# Minibinder design against a methyl-accepting transducer domain-containing protein from Aneurinibacillus

Target sequence: MKKRLDCISENIEHVLYAWQEISSIIQESSTASEVATAAQQQSATIEEMAAGAEETTILSNELKAELGKFTLK

Starting binder: SSDELVRRLAKQVLRILLAVLKAIGASEEVVEEVREMRENASPDKAEAILELANSIATSVEEARRRGLLSKREIRRIIERRVRRARRSL

Backbone model:
């Protein structure tokens, strides 16, 4: 259980870092020449990405807290 | 419970993946597969879903280090990995 959760926690941190890079590339590609409608849709997806990343961080911290229970007692 | 936390993590990761797929114009086949993964996420499948996300992250990092990362390359990486994962999920 603890070894599995440690692996998952490390993978989540790696995933969050990579997703930030993906978000940056999407934003860069959208800035120069987009029609207003396409920009609105892309902005909505970027906001959804940010909301998902925030929730993932919260859950990752909760998982780390659960791991702490195995080591503190 | 830790199983429930892992399941919730998987669902949030797939939420992000769906948003990415829409932003990069991925095929509807791949979008639907990811949507189904999210709707059918269970504790048993959650770890495999997180492993899928990690494999995408690894491929994105590799492409970035080689100066090849673009919106098109991200789409190729994600679609390849999702199709591969479909065979095991």
């Amino acid at each position: 259980m603890k070894k599995r959760l440690d692996c998952i926690s490390e993978n989540i941190e790696h995933v969050l870092y990579a997703w930030q890079e993906i978000s940056s590339i999407i934003q860069e590609s959208s800035t120069a020449s987009e029609v207003a409608t396409a920009a609105q849709q892309q902005s909505a997806t970027i906001e959804e990405m940010a909301a998902g990343a925030e929730e993932t961080t919260i859950l990752s911290n909760e998982l780390k807290a659960e791991l702490g229970k195995f080591t503190l007692k | 419970s830790s199983d429930e936390l892992v399941r919730r993590l998987a669902k949030q990761v797939l939420r992000i993946l769906l948003a990415v797929l829409k932003a990069i114009g991925a095929s509807e086949e791949v979008v639907e597969e990811v949507r189904e993964m999210r709707e059918n996420a269970s504790p048993d499948k959650a770890e495999a879903i997180l492993e899928l996300a990690n494999s995408i992250a690894t491929s994105v990092e590799e492409a970035r280090r080689r100066g090849l990362l673009s919106k098109r390359e991200i789409r190729r990486i994600i679609e390849r990995r999702v199709r591969r994962a479909r065979r095991s999920l």

All structures and changes in binding described here are computational predictions, not experimental observations.

## Step 1: isoleucine in place of Val20 and Leu50

With isoleucine at both binder positions, the design scores above the start and becomes the current lead. Position 20, in helix 1, still touches the target's Trp19, Ile22 and Met49, and position 50, in helix 3, still meets target Ile12. The binder's Val13 gains contacts with target Val15 and Trp19. The extra carbon at 20 may fill its hydrophobic site better, though either replacement could be responsible.

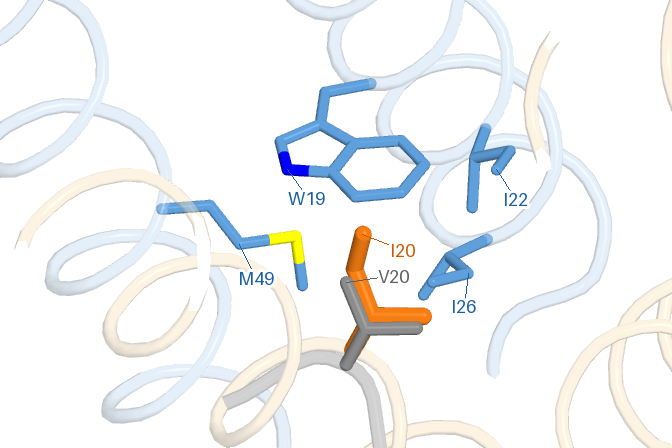
Isoleucine (orange) in place of Val20 (gray), with target Trp19, Ile22, Ile26 and Met49 in blue. Here and below, any dashes link polar atoms that lie close in one sampled model; the text goes by what most predictions agree on, which may be fewer bonds.

## Step 2: serine in place of Arg15, alanine in place of Ile50

Predicted affinity decreases sharply, and the pair is dropped. In the current lead, Arg15 of helix 1 forms a salt bridge with target Glu48 and lies against Ala51 and Gly52, while Ile50 covers target Ile12. The short replacements probably give up both charge pairing and hydrophobic burial, but the variant cannot be placed reliably on the target.

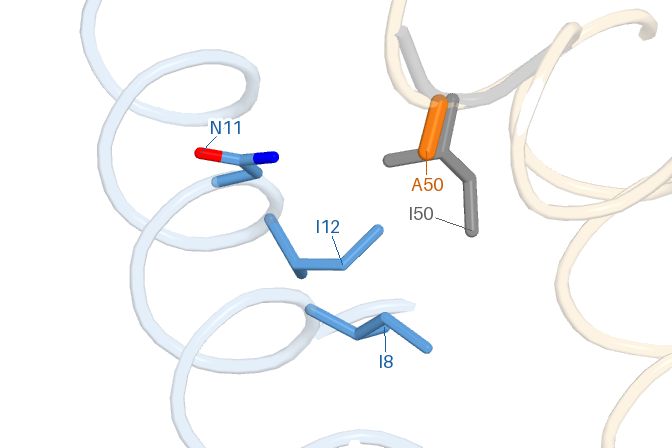
Alanine in place of Ile50, overlaid on the earlier design's pose, near target Ile8, Asn11 and Ile12.

## Step 3: alanine in place of Val6 and Ile24

This variant scores below the current lead and is set aside. On helix 1, Val6 rests against target Ile8 and Ile24 against target Ile26. Ala6 only grazes its partner, and Ala24 has no consistent contact. Methyl groups seem too short to cover these isoleucines.

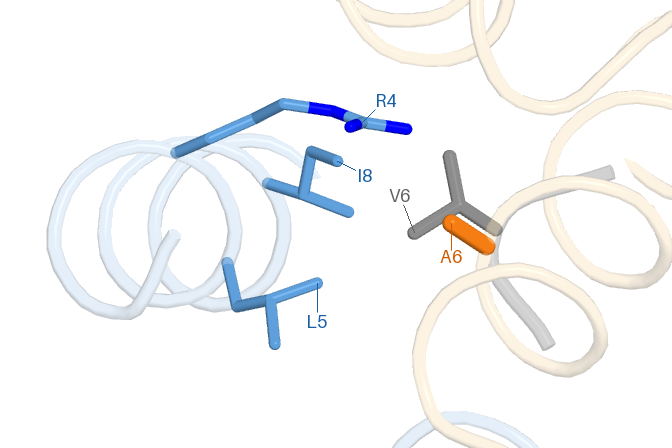
Alanine in place of Val6, near target Arg4, Leu5 and Ile8.

## Step 4: leucine in place of Ile16, arginine in place of Glu61

These replacements are predicted to destabilize the complex and are not kept. Leu16, midway along helix 1, meets the same target residues as isoleucine: Trp19, Met49, Gly52 and Ala53. On helix 3, Arg61 touches target His14 without the hydrogen bond that glutamate makes. That loss may matter, as may the binder's lost contacts from Val13 to target Trp19.

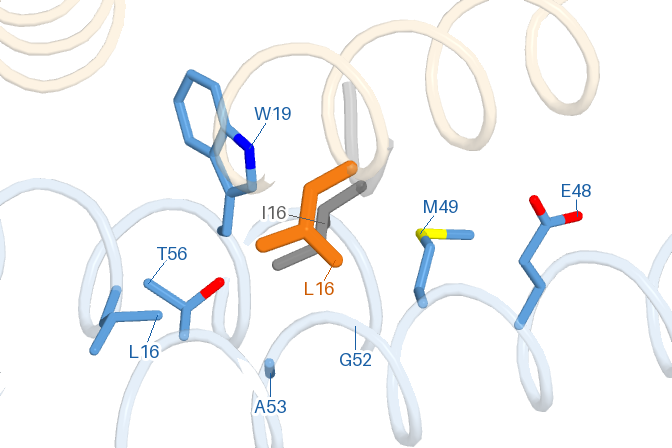
Leucine in place of Ile16, with target residues including Trp19, Met49, Gly52 and Ala53.

## Step 5: methionine in place of Ala53, alanine in place of Ile74

Predicted affinity decreases, so the current lead stays. The binder's Ala53, in helix 3, sits against target Val15 and Trp19; methionine keeps only Val15, perhaps because it fits poorly in so small a space. In helix 4, shortening Ile74 removes its hydrophobic contact with target Ile22 and Ile25.

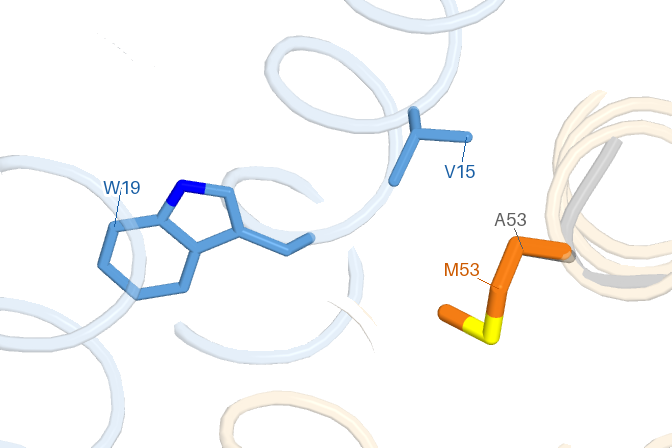
Methionine in place of Ala53, beside target Val15 and Trp19.

## Step 6: glutamine in place of Glu47, isoleucine in place of Lys71

The pair is predicted to stabilize the complex, and both replacements enter the current lead. In helix 3, Gln47 trades a salt bridge to target Arg4 for a hydrogen bond while staying against Arg4 and Ile8. In helix 4, Lys71 touches only target Ile26, whereas isoleucine also reaches Ile25 and Val35. A branched, uncharged side chain plausibly suits this nonpolar patch, although its effect is not separated from that of Gln47.

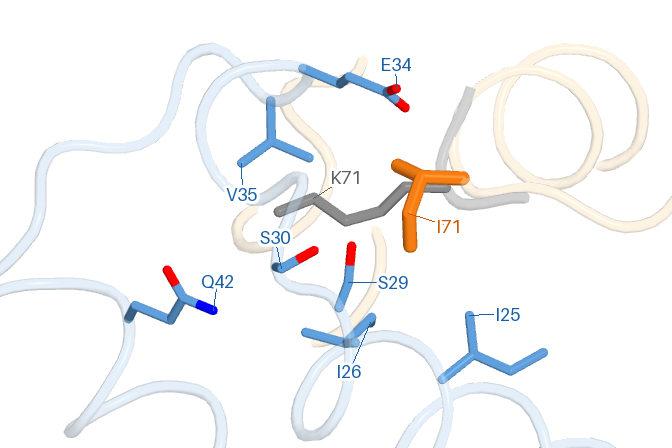
Isoleucine in place of Lys71, with target residues including Ile25, Ile26 and Val35.

## Step 7: methionine in place of Ala23, tryptophan in place of Ile56

The design scores about level with the current lead, and neither replacement is adopted. Met23, in helix 1, keeps target Ile26 and adds Gln27 and Thr45, but alanine's backbone hydrogen bond to target Thr37 disappears. Trp56, in helix 3, meets target Trp19 just as isoleucine does. Gains and losses elsewhere may cancel out.

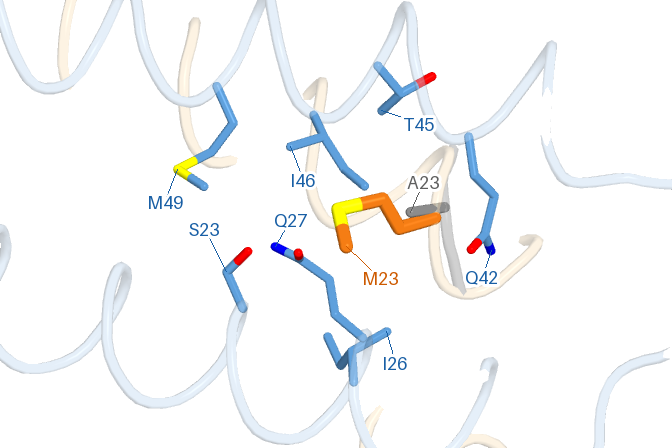
Methionine in place of Ala23, with target residues including Ile26, Gln27 and Thr45.

## Step 8: leucine in place of Gln47, proline in place of Arg64

Predicted affinity decreases with this pair, which is discarded. The binder's Leu47 retains target Ile8, but its side chain cannot hydrogen-bond to Arg4. Pro64 gives up arginine's salt bridge with target Glu21 and may also distort helix 3, since proline lacks a backbone amide hydrogen.

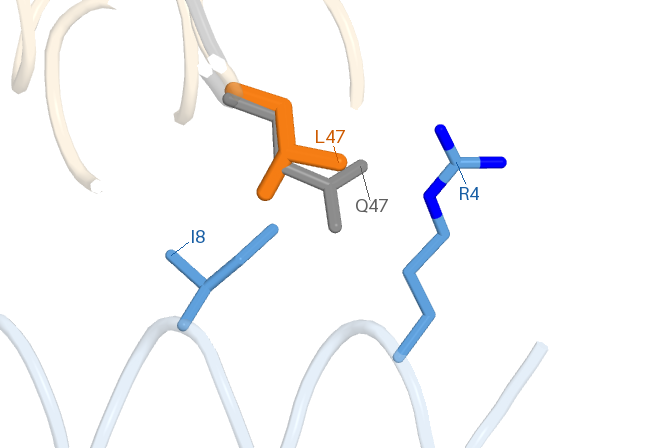
Leucine in place of Gln47, near target Arg4 and Ile8.

## Step 9: valine in place of Leu17, asparagine in place of Arg64

The result scores below the current lead, which is retained. Val17, in helix 1, still touches target Trp19, with a shorter side chain than leucine. The binder's Asn64 hydrogen-bonds to target Glu21, but a neutral amide may be a poor substitute for arginine's charge pairing and packing.

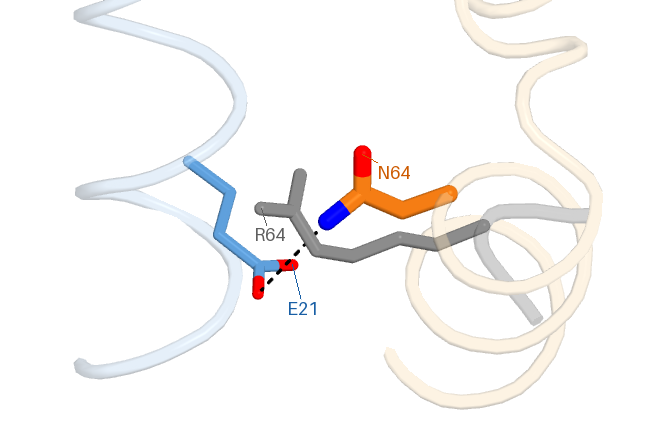
Asparagine in place of Arg64, beside target Glu21.

## Step 10: glutamine in place of Val13, valine in place of Ala19

Predicted affinity increases, making this design the current lead. Both positions lie in helix 1. Val13 touches target Val15 and Trp19, with a backbone hydrogen bond to the latter; glutamine instead lies against Ile12 and hydrogen-bonds to both Trp19 and Thr56. Its amide appears well suited to these polar groups within a mostly hydrophobic surface. The binder's Val19 adds target Thr45 to alanine's partners, Glu48 and Met49, and may share the credit. The gain comes even though the binder's Arg15 no longer packs against target Glu48 or Gly52.

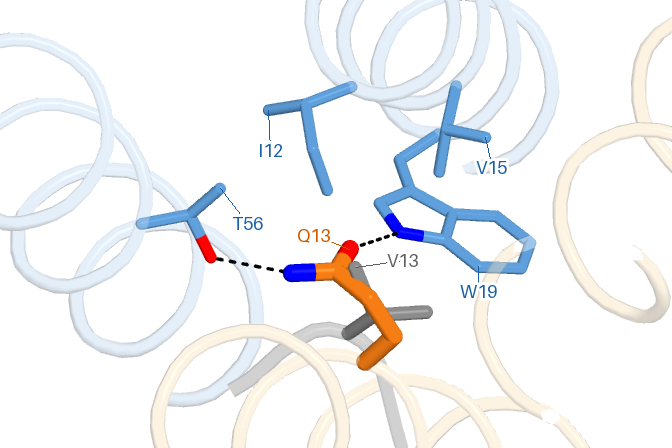
Glutamine in place of Val13, among target Ile12, Val15, Trp19 and Thr56.

## Step 11: tyrosine in place of Asp3, aspartate in place of Ala53

Together these are predicted to destabilize the complex, and the current lead stands. Near the binder's N-terminus, Asp3 forms a salt bridge with target Arg4, while tyrosine merely brushes target Met1. The binder's Asp53 adds target Trp19 to its Val15 contact, but placing a carboxylate against these nonpolar residues probably carries a desolvation cost.

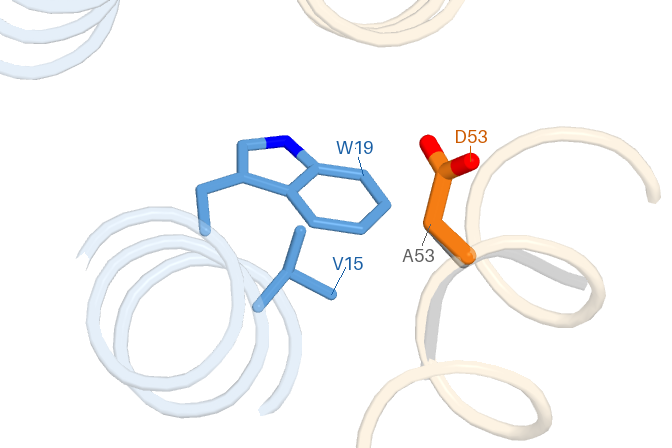
Aspartate in place of Ala53, beside target Val15 and Trp19.

## Step 12: leucine in place of Ile16, histidine in place of Arg64

This combination scores below the current lead and is not carried forward. The binder's Leu16 keeps target Trp19 and Gly52 and adds Met49, so its contacts show no obvious fault. His64 touches and hydrogen-bonds to target Glu21, but the salt bridge is gone. As with proline and asparagine, the missing positive charge is a plausible cause.

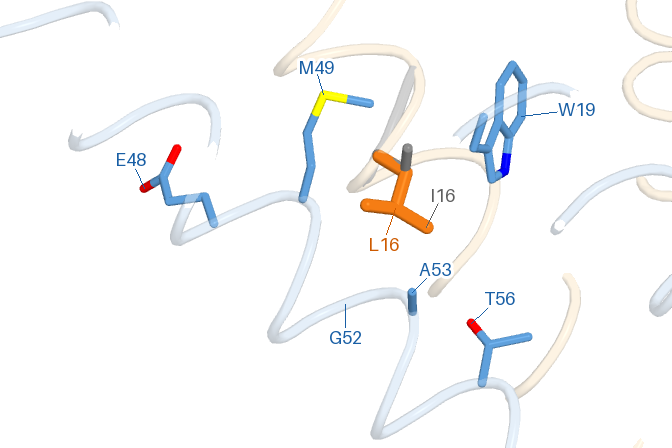
Leucine in place of Ile16, with target residues including Trp19, Met49 and Gly52.

## Step 13: lysine in place of Gln12, glutamate in place of Ala53

Predicted affinity decreases steeply, and the variant is dropped. Gln12, in helix 1, lies against target Glu55; lysine adds a salt bridge to it and a contact with Leu59, which looks favorable. The binder's Glu53, however, brings a charge against target Val15 and Trp19. It is the likelier culprit, since methionine and aspartate here also accompany declines.

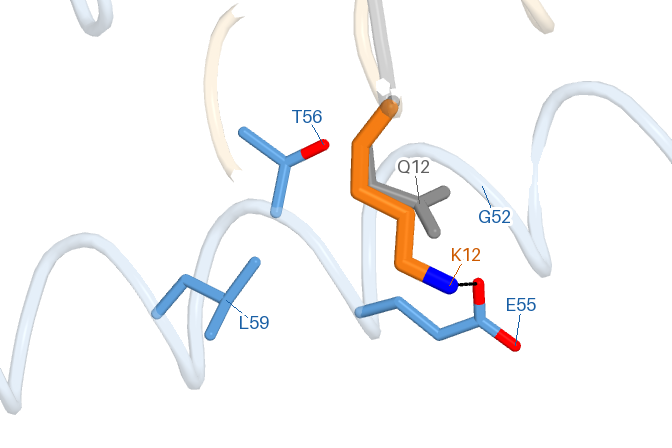
Lysine in place of Gln12, near target Gly52, Glu55, Thr56 and Leu59.

## Step 14: aspartate in place of Asn54, isoleucine in place of Leu69

Predicted affinity is essentially unchanged, and the current lead remains. Asp54, in helix 3, preserves asparagine's contact with target Asn11 and its hydrogen bond to His14. Ile69, in the loop before helix 4, meets target Ile25 as leucine does. Similar size and matching contacts probably explain the tie.

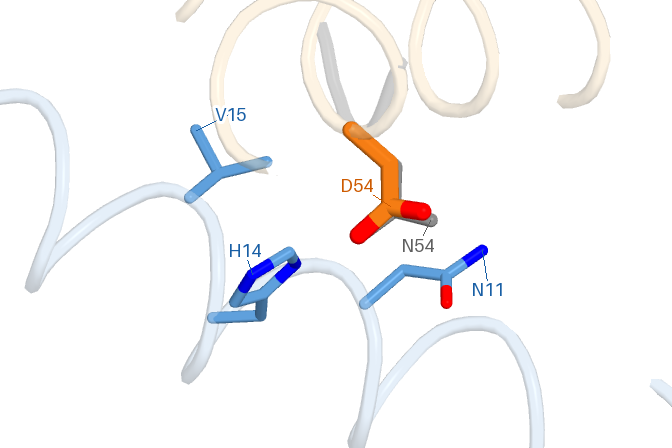
Aspartate in place of Asn54, near target Asn11, His14 and Val15.

## Step 15: methionine in place of Ile24, isoleucine in place of Ser70

The variant scores far below the current lead and is set aside. Before the change, the binder's Ile24 and loop residue Ser70 only skim target Ile26 and Ile25, respectively. Afterward, the prediction gives no dependable binding arrangement. Such marginal contacts do not explain so large a drop.

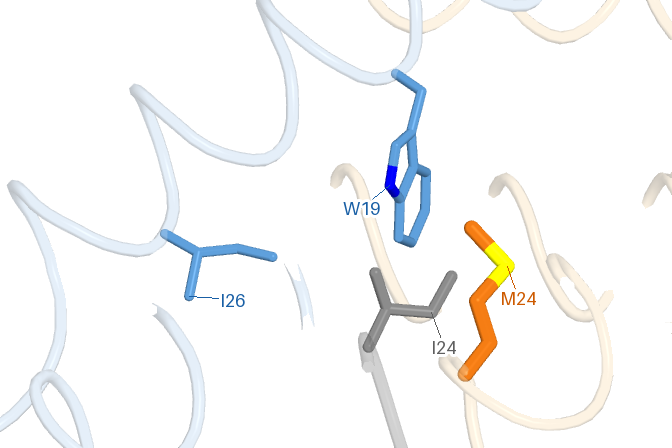
Methionine in place of Ile24, with target Trp19 and Ile26.

## Step 16: tryptophan in place of Ile16, glutamine in place of Thr58

These replacements are predicted to destabilize the complex greatly and are not kept. The binder's Trp16 adds target Leu16, Met49 and Ala53 to isoleucine's partners, Trp19 and Gly52. Gln58, in helix 3, rests on target His14, which threonine hardly reaches. Despite the added contacts, the bulky indole may wedge the helices apart; the binder's Leu9 does lose target Thr56.

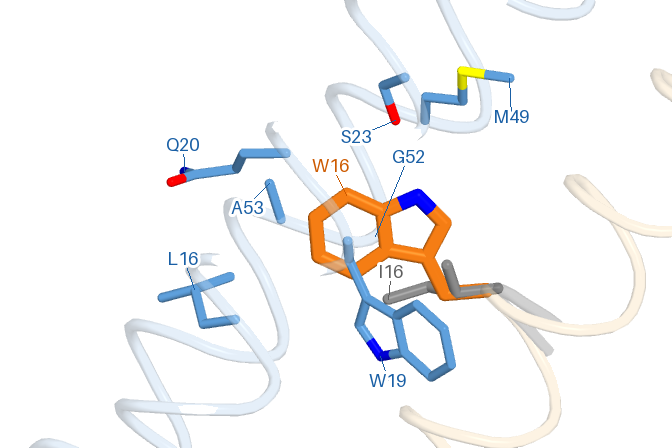
Tryptophan in place of Ile16, with target residues including Leu16, Trp19, Met49, Gly52 and Ala53.

## The final design

The best design is that of step 10, which scores far above the start and has a confidently predicted interface. It carries Gln13, Val19, Ile20, Gln47, Ile50 and Ile71.

Final binder: SSDELVRRLAKQQLRILLVILKAIGASEEVVEEVREMRENASPDKAQAIIELANSIATSVEEARRRGLLSIREIRRIIERRVRRARRSL

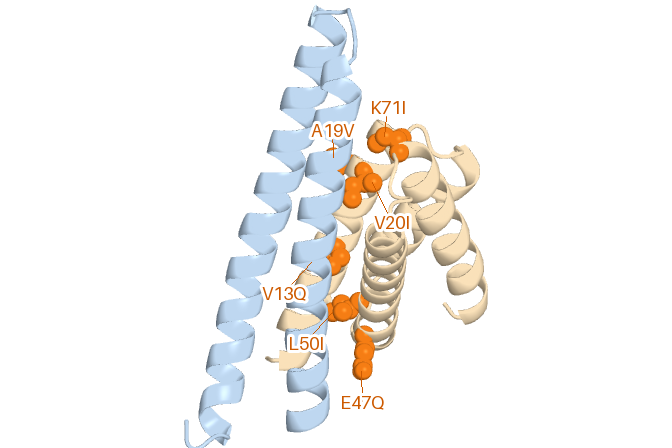
The final complex, with the target pale blue, the binder pale orange and side chains that differ from the start as orange spheres.

## What the target wants from a binder

Because replacements come in pairs, individual preferences are inferences. The predictions favor medium-sized aliphatic side chains across most of the interface. Binder Ile16, Leu17 and Ile20 surround target Trp19, with Val19 against target Thr45 and Met49. Binder Val6, Leu9 and Ile50 cover target Ile8 and Ile12, while Leu69, Ile71 and Ile74 cover the patch formed by target Ile22, Ile25 and Ile26.

Polar side chains are favored where they find a partner: binder Gln13 with target Trp19 and Thr56, Gln47 and Asp3 with target Arg4, Asn54 and Glu61 with target His14, and Arg64 with target Glu21.

The predictions favor keeping isoleucine at binder position 16 and a small, uncharged residue at 53. They argue against trimming hydrophobic contacts to alanine, removing the charge at 64, or adding bulk or charge beside target Val15 and Trp19 merely to gain contacts.